Student: A proline stands out at this site, in a loop between a valine and a leucine, with a leucine-rich helix nearby. The target is a DUF1851 domain-containing protein from Schumannella, possibly just one domain of it, and the binder is a 64-residue helical miniprotein.

Target: MPQIPDFVPAAPVPAATIERYRGRIPDPVLAVWQSQGFGDGVGGWLKVIDPDLTIERLGDALPAPGLIPLFATALADIVVWDEARQKSRVLLYRYGRVDPFATNFDLAIGDLSDPEALAEDWLWEPFPAVVARLGRPAYADAFMYVPLLALGGPESPDHLDTGDLLTHVQLITQLAGPLQYV

Starting binder: MLSESQKRAIEELELQMKHLEKSGDEEDQKFYEEVKKQYEEFKKTGDAEVFEKILEVFRERIRR

Folding the sequences together gives this model.
């Protein structure tokens, strides 16, 4: 079973949560919940997030109903499972864009141990520089562009600073409008 | 008057303002002065309506 490397647990996933999502989310993600819990790994790049809390906090910042948020990145991207379509997407709030994401989570989680896959598949390019400068973010935090890219701020790791992840997603949605879900 | 979510949003907006203030770009300085005007009113009143005005100033800049 693939595991998320360098994992720092934040909380166990409650048994009730596991049972609510059993058979509804990809099995490798459920296995991570059972073996590792909610927390972050990959040096702080990737977070295993509570879907119920995230749905509650984000509301209509999630661009469609029925999306199950499973992961967040240290740049406040959110990986969602689209239950109706049986596909995943990454919500790239920093870019105002929704991209397709992995179809096979065994492979996606397994690739987290591969530096080339991180560089090519996860859009993590500014993360090594900003984490070296600011340190591993807390589980609830992410790095956000200041000024925002939508305000014309430069896309440079020198312009990233730490803030509350879910607040940032809510705020950027209030300022730039909802993502277009396709 | 302010929710915890609004308090956190204010902290992030303050960070955005700090970086705009330091910009050498004339358009960023003009934008900073407009946001600062609304932010100073908000500090005096704590009014959620003034908080919404701050958000609208940011929205107008983003739509440009």
């Amino acid at each position: 079973m693939p595991q998320i490397p360098d994992f720092v647990p934040a909380a166990p996933v409650p048994a009730a949560t596991i049972e609510r999502y059993r058979g509804r989310i990809p099995d490798p993600v459920l296995a991570v919940w059972q073996s590792q819990g909610f927390g972050d790994g990959v040096g702080g790049w990737l977070k295993v997030i509570d879907p119920d809390l995230t749905i509650e906090r984000l509301g209509d910042a999630l661009p469609a109903p029925g999306l199950i948020p499973l992961f967040a990145t240290a740049l406040a991207d959110i990986v969602v499972w689209d239950e109706a379509r049986q596909k995943s997407r990454v919500l790239l709030y920093r870019y105002g864009r929704v991209d397709p994401f992995a179809t096979n989570f065994d492979l996606a989680i397994g690739d987290l141990s591969d530096p080339e896959a991180l560089a090519e598949d996860w859009l993590w390019e500014p993360f090594p520089a900003v984490v070296a400068r600011l340190g591993r973010p807390a589980y609830a935090d992410a790095f956000m562009y200041v000024p925002l890219l939508a305000l014309g701020g430069p896309e440079s790791p020198d312009h990233l600073d730490t803030g509350d992840l879910l607040t940032h997603v809510q705020l950027i949605t209030q300022l730039a409008g909802p993502l277009q879900y396709v | 008057m302010l929710s915890e979510s609004q308090k956190r949003a204010i902290e992030e907006l303050e960070l955005q303002m700090k970086h705009l203030e330091k910009s050498g770009d004339e358009e960023d300085q003009k934008f900073y002065e407009e946001v600062k005007k609304q932010y100073e009113e908000f500090k005096k009143t704590g009014d959620a309506e003034v908080f919404e005005k701050i958000l609208e100033v940011f929205r107008e800049r983003i739509r440009r």

How do they meet?

Tutor: Every structure and outcome here is computed, not measured. The binder's first helix lies across the target's strand residues M144 and D161, the loop around P147, and helical T167, H168 and L171. Its third helix covers the target's A150, L151, L175 and A176.

Student: The first step makes L15Y, H19A and F58V in the binder. Its L15 rests on the target's V146 and D161, H19 on V146 and P147, and F58 on L151 and L175. What happens?

Tutor: The variant is a far poorer predicted binder, with no reliable placement on the target. Shrinking two rings probably uncovers nonpolar surface, and tyrosine may fit badly, but their effects cannot be separated.

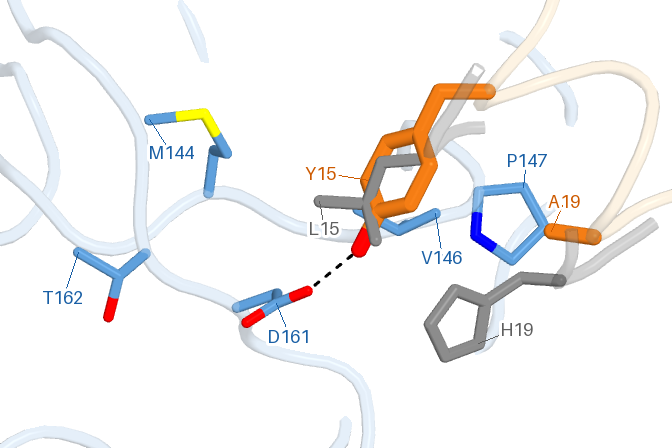
Binder substitutions L15Y and H19A beside V146, P147 and D161, with old side chains gray, new ones orange and target residues blue. In every panel, a dashed line is a polar contact in that particular model; the description keeps to bonds found in a majority of the models.

Student: What about A9S with E12R? In the first helix, A9 grazes the target's T167 and L171, while E12 lies against M144, H168 and L171 and hydrogen-bonds to H168.

Tutor: That is computed to be strongly unfavorable, and no convincing complex forms. A long, positive arginine may be hard to accommodate among these largely nonpolar neighbors, and serine adds polarity near L171.

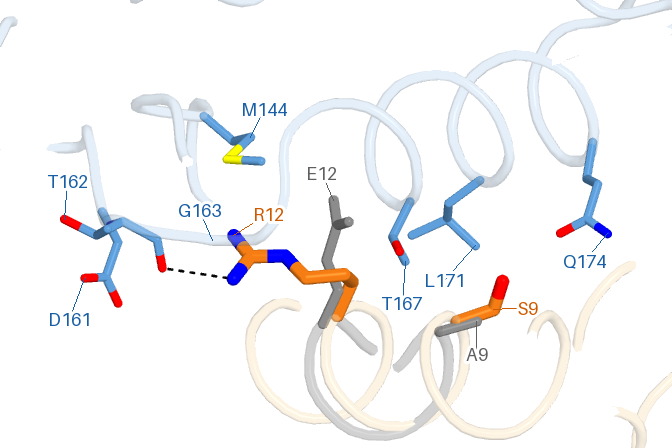
E12R and A9S near the target's M144, T167 and L171.

Student: Next are L15F and R59E. L15 touches the target's V146 and D161; R59, in the third helix, leans on L175 and hydrogen-bonds to the backbone of Q174.

Tutor: The pair is inferior by the score, and its position is uncertain. Glutamate cannot donate arginine's hydrogen bond, which may be the cost, though a rigid ring at 15 could also matter.

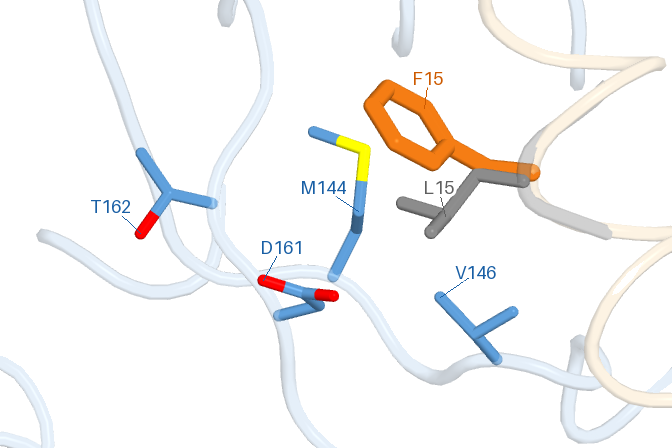
L15F beside the target's M144, V146 and D161.

Student: And S5V, R59K and I62R? S5 skims the target's T167 and Q170, R59 holds Q174 and L175, and I62 nestles among A150, L151, L175 and A176.

Tutor: They are predicted to be severely damaging, leaving no trustworthy pose. A charge in the nonpolar patch around binder position 62 is a plausible cause, although it is not tested alone.

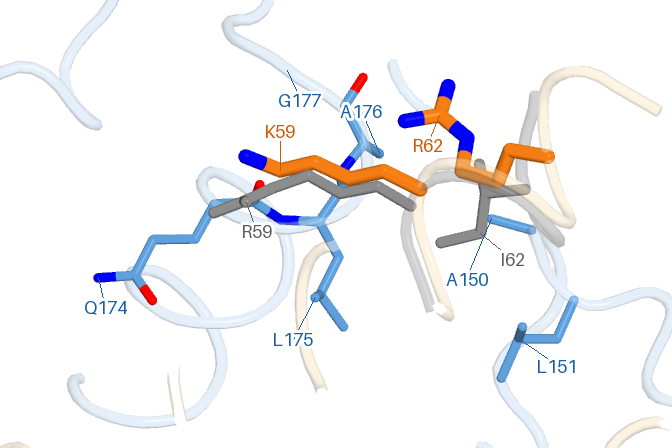
I62R and R59K laid onto the earlier design's pose, near the target's A150, L151, Q174 and L175.

Student: Suppose E12D comes with R61A. E12 has its hydrogen bond to the target's H168, and R61 lies on L151.

Tutor: This is a poorer predicted binder, without a dependable docking. Aspartate keeps the charge but has less reach and favors helices less, while alanine probably gives up some cover of L151.

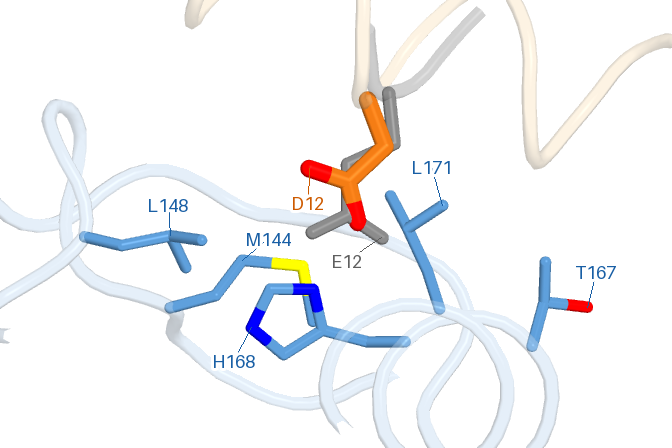
E12D beside the target's M144, H168 and L171.

Student: The following step pairs E12D with R8N. The binder's R8 rests on the target's D164 and T167, near the like charge of R57.

Tutor: It is far inferior by the score, again with no settled pose. Any relief from charge repulsion is not enough; two short polar residues may weaken both packing and the helix. The starting sequence is still the best design so far.

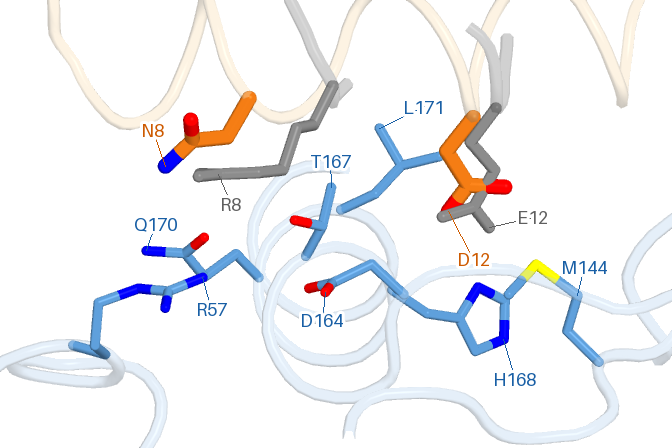
E12D and R8N with the target's R57, D164, T167 and H168.

Student: What of A9L and Q16E? A9 hardly reaches the target's T167 and L171. Q16 sits against V146, P147 and L148, hydrogen-bonding to the backbones of Y145 and L148.

Tutor: The pair is computed to be favorable, and both carry forward. L9 packs against Q170 and L171, and E16 keeps the L148 backbone bond while losing the one to Y145. The binder's E12 and R59 also gain hydrogen bonds, to the H168 backbone and to Q174. Leucine plausibly fills space that alanine leaves empty, but the credit is shared.

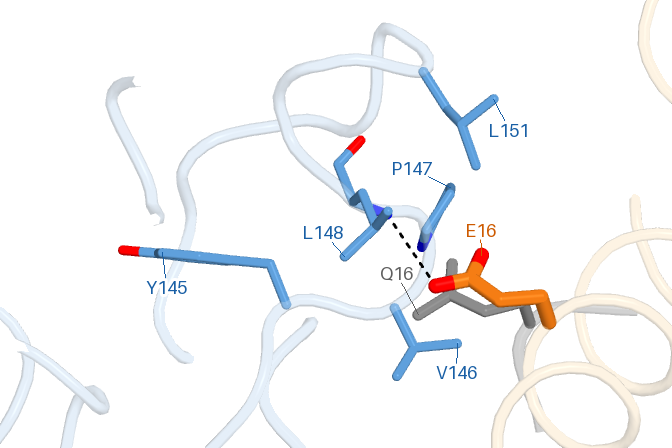
Q16E at the target's Y145, V146, P147 and L148.

Student: From that design, we have L9N and F58Y. L9 lies on the target's Q170 and L171, and F58 on L151 and L175.

Tutor: These are predicted to be very damaging, and the binder finds no clear position. Both put polar groups against target leucines, which probably offer nothing to replace the hydrogen bonds those groups make with water.

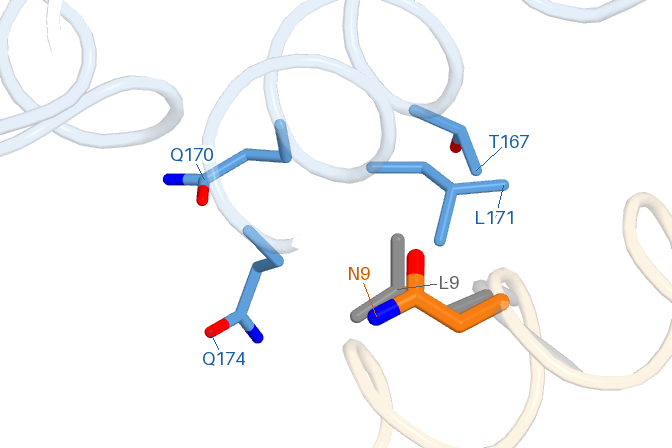
L9N near the target's T167, Q170 and L171.

Student: How do S5E and I62V fare? S5 just brushes the target's Q170, and I62 contacts A150, L151 and L175.

Tutor: They are superior by the score, giving a new best design so far. E5 now rests on Q170, and V62 adds A176, although the binder's L55 loses L175. Glutamate's longer reach may help, as may its charge near the start of a helix.

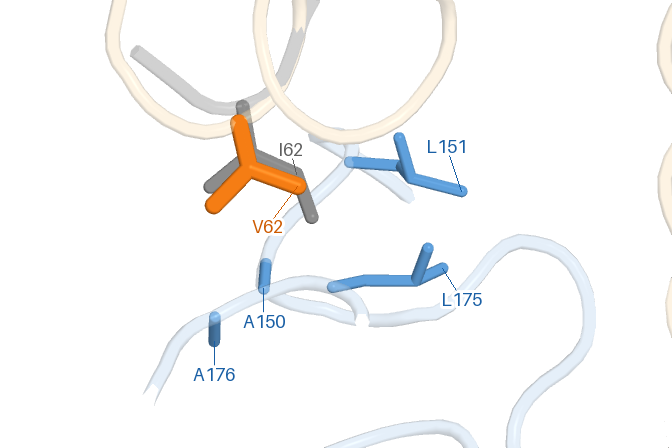
I62V among the target's A150, L151, L175 and A176.

Student: Then come E12L, F42L and V62I. E12 still contacts the target's M144, H168 and L171, with a hydrogen bond to H168. F42, in the second helix, has no lasting target contact, and V62 sits on A150, L151, L175 and A176.

Tutor: The result is a better predicted binder, and all three are kept. L12 gives up the hydrogen bond but touches M144, T167, H168 and L171. L42 stays off the target, I62 lets go of A176, and the binder's L55 meets Q174 and L175. Since arginine and aspartate at 12 appear only in poorer variants, I infer that this spot prefers nonpolar packing, though leucine is not isolated.

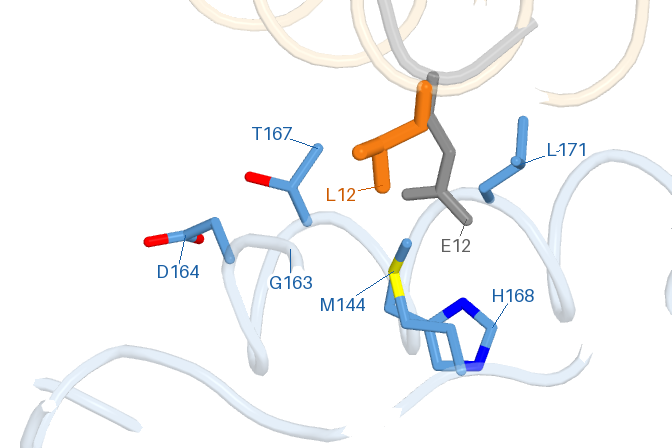
E12L with the target's M144, T167, H168 and L171.

Student: What about L9I with I62V? L9 now covers the target's T167, Q170 and L171, and I62 covers A150, L151 and L175.

Tutor: They are predicted to be tolerated, with no real gain, so neither is kept. I9 makes only glancing contact, V62 reaches A176, and L55 loses L175. The binder's E16 and H19 pick up L151 and P147, so small gains and losses may cancel.

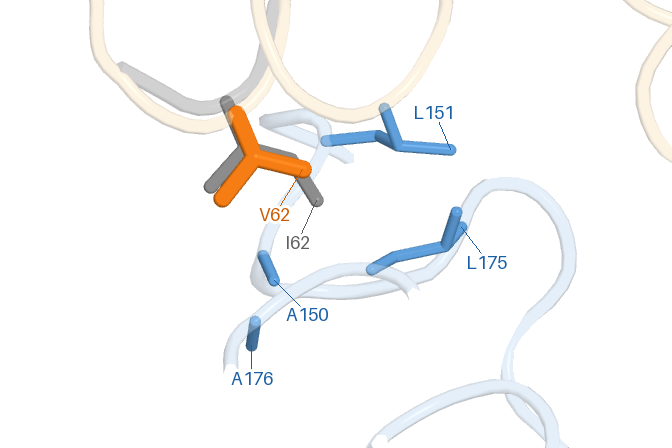
I62V beside the target's A150, L151, L175 and A176.

Student: Now take L15M and H19F. In the best design so far, L15 only grazes the target's M144, V146 and D161, and H19 rests on V146.

Tutor: This is predicted to be advantageous, and both substitutions stay. M15 settles against those same residues, and F19 lies on P147. The binder's E16 gains L151, and I62 regains A176. Flexible methionine may follow the strand surface better, and aromatic rings commonly pack well on proline.

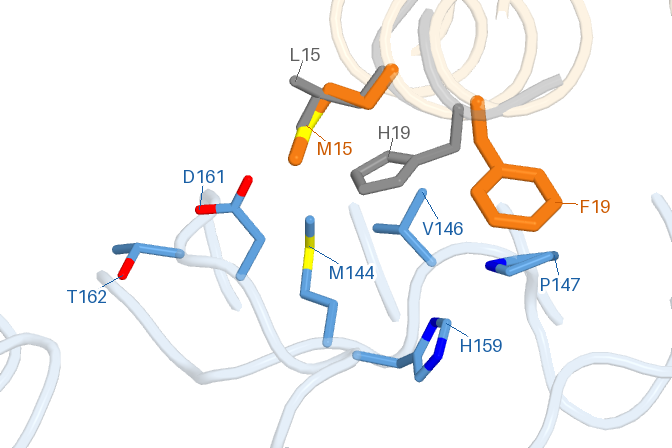
L15M and H19F by the target's M144, V146, P147 and D161.

Student: And M15K, F19Y and I62V? M15 is on the target's M144, V146 and D161, F19 on P147, and I62 on the patch around L151 and L175.

Tutor: The variant is about level by the score and is not adopted. K15 keeps methionine's contacts and forms a salt bridge with D161. Y19 and V62 keep their partners, while L55 loses L175. A long flexible chain seems to serve at 15, but the salt bridge brings no net gain in this combination.

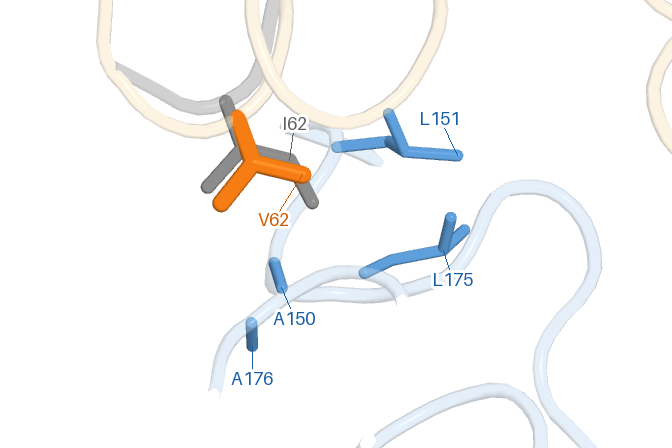
I62V against the target's A150, L151, L175 and A176.

Student: Another step combines R8A, L9S and I62F. R8 touches the target's T167 near R57, L9 covers T167, Q170 and L171, and I62 meets A150, L151, L175 and A176.

Tutor: It is computed to be highly unfavorable. A8 still touches T167, but S9 scarcely reaches T167 and L171. F62 adds L148, yet the binder's E16 loses L151 and R59 loses a hydrogen bond to Q174. Lost packing at 9 is a likely cost, and the larger ring may displace its neighbors.

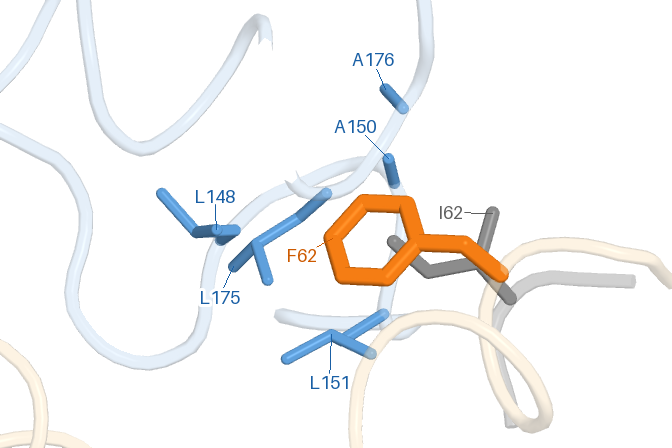
I62F with the target's L148, A150, L151, L175 and A176.

Student: What do E11K and V57I do? Neither binder residue touches the target consistently.

Tutor: They are computed to be roughly neutral and are left behind. Neither replacement makes steady contact, which probably explains why even a charge reversal matters little.

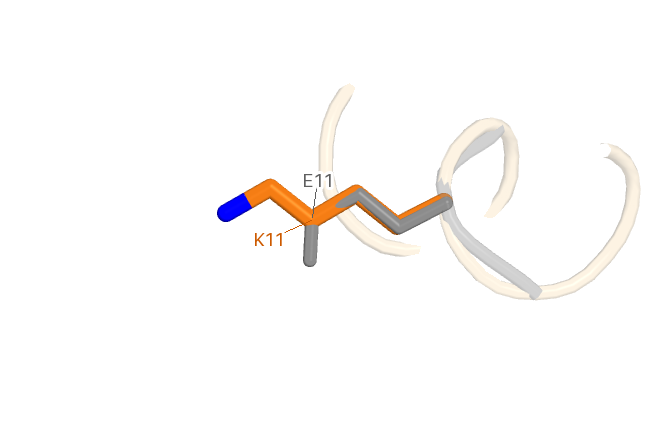
E11K, with no target residue close enough to draw.

Student: How about F19W and L55E? F19 lies on the target's P147, and L55, in the third helix, on L175.

Tutor: That makes a much poorer predicted binder. W19 stays on P147, but E55 touches Q174 instead of L175. The binder's R59 trades a hydrogen bond to Q174 for one to the T173 backbone and touches A176, while L13 loses L171 and M15 loses M144. The interface seems to shift, perhaps from the charge near L175, perhaps from tryptophan's bulk.

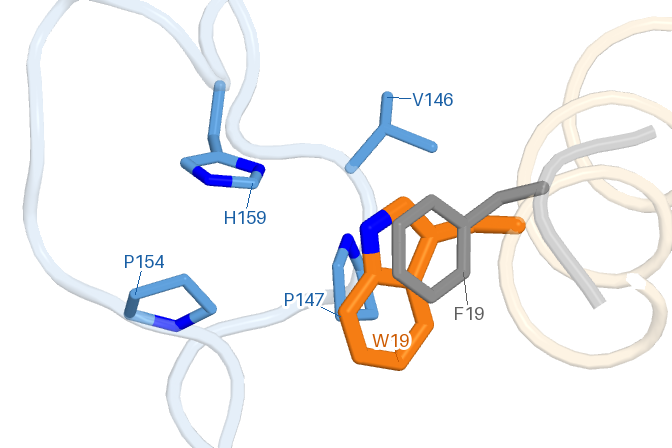
F19W near the target's V146, P147, P154 and H159.

Student: And K7E, Q38E and V57I, one in each binder helix and none in steady contact with the target?

Tutor: They are predicted to be tolerated without benefit, and are not retained. The new side chains also stay clear of the target, so the added negative charge apparently matters little there.

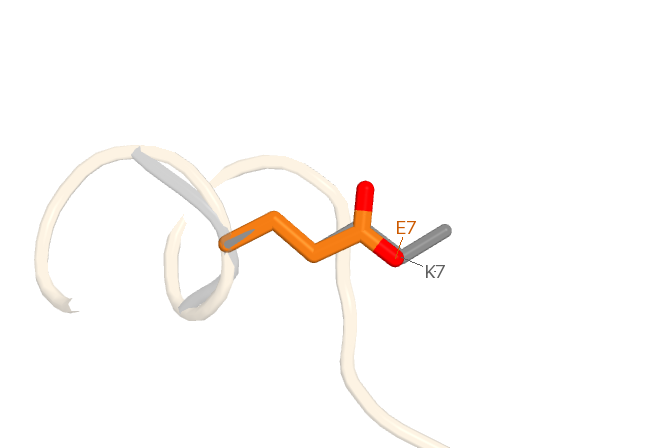
K7E, with no target residue near enough to show.

Student: Which design is best overall?

Tutor: The one reached with L15M and H19F. It also carries S5E, A9L, E12L, Q16E and F42L, with isoleucine restored at 62. It is a far better predicted binder than the start, and its modelled interface is confident.

Final binder: MLSEEQKRLIELLEMEMKFLEKSGDEEDQKFYEEVKKQYEELKKTGDAEVFEKILEVFRERIRR

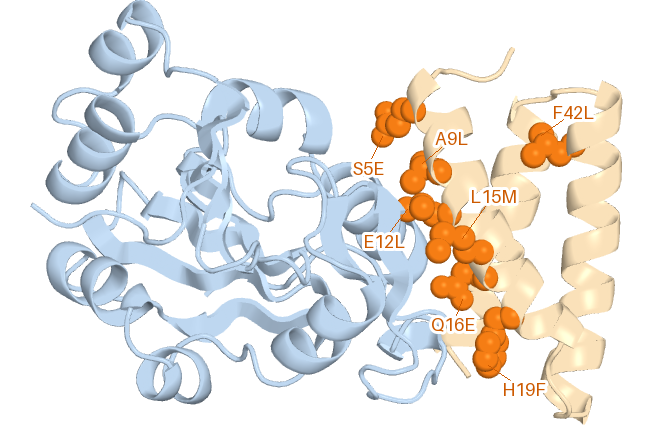
The final complex, with the target pale blue, the binder pale orange and side chains that differ from the start as orange spheres.

Student: So what does this target want from a binder?

Tutor: Mostly nonpolar packing with hydrogen bonds at the edges, bearing in mind that these substitutions come in groups. On the binder's first helix, the predictions favor leucines at 9, 12 and 13 around the target's L171, a flexible methionine or lysine at 15 over M144, V146 and D161, and phenylalanine or tyrosine at 19 on P147. Glutamates at 5 and 16 supply hydrogen bonds to Q170 and the L148 backbone.

On the third helix, they favor L55, F58 and isoleucine or valine at 62 over the target's L151 and L175, with R59 bonding to Q174. They argue against small polar residues at 9, arginine or aspartate at 12, rings at 15, charge at 55 or 62, and extra bulk at 62.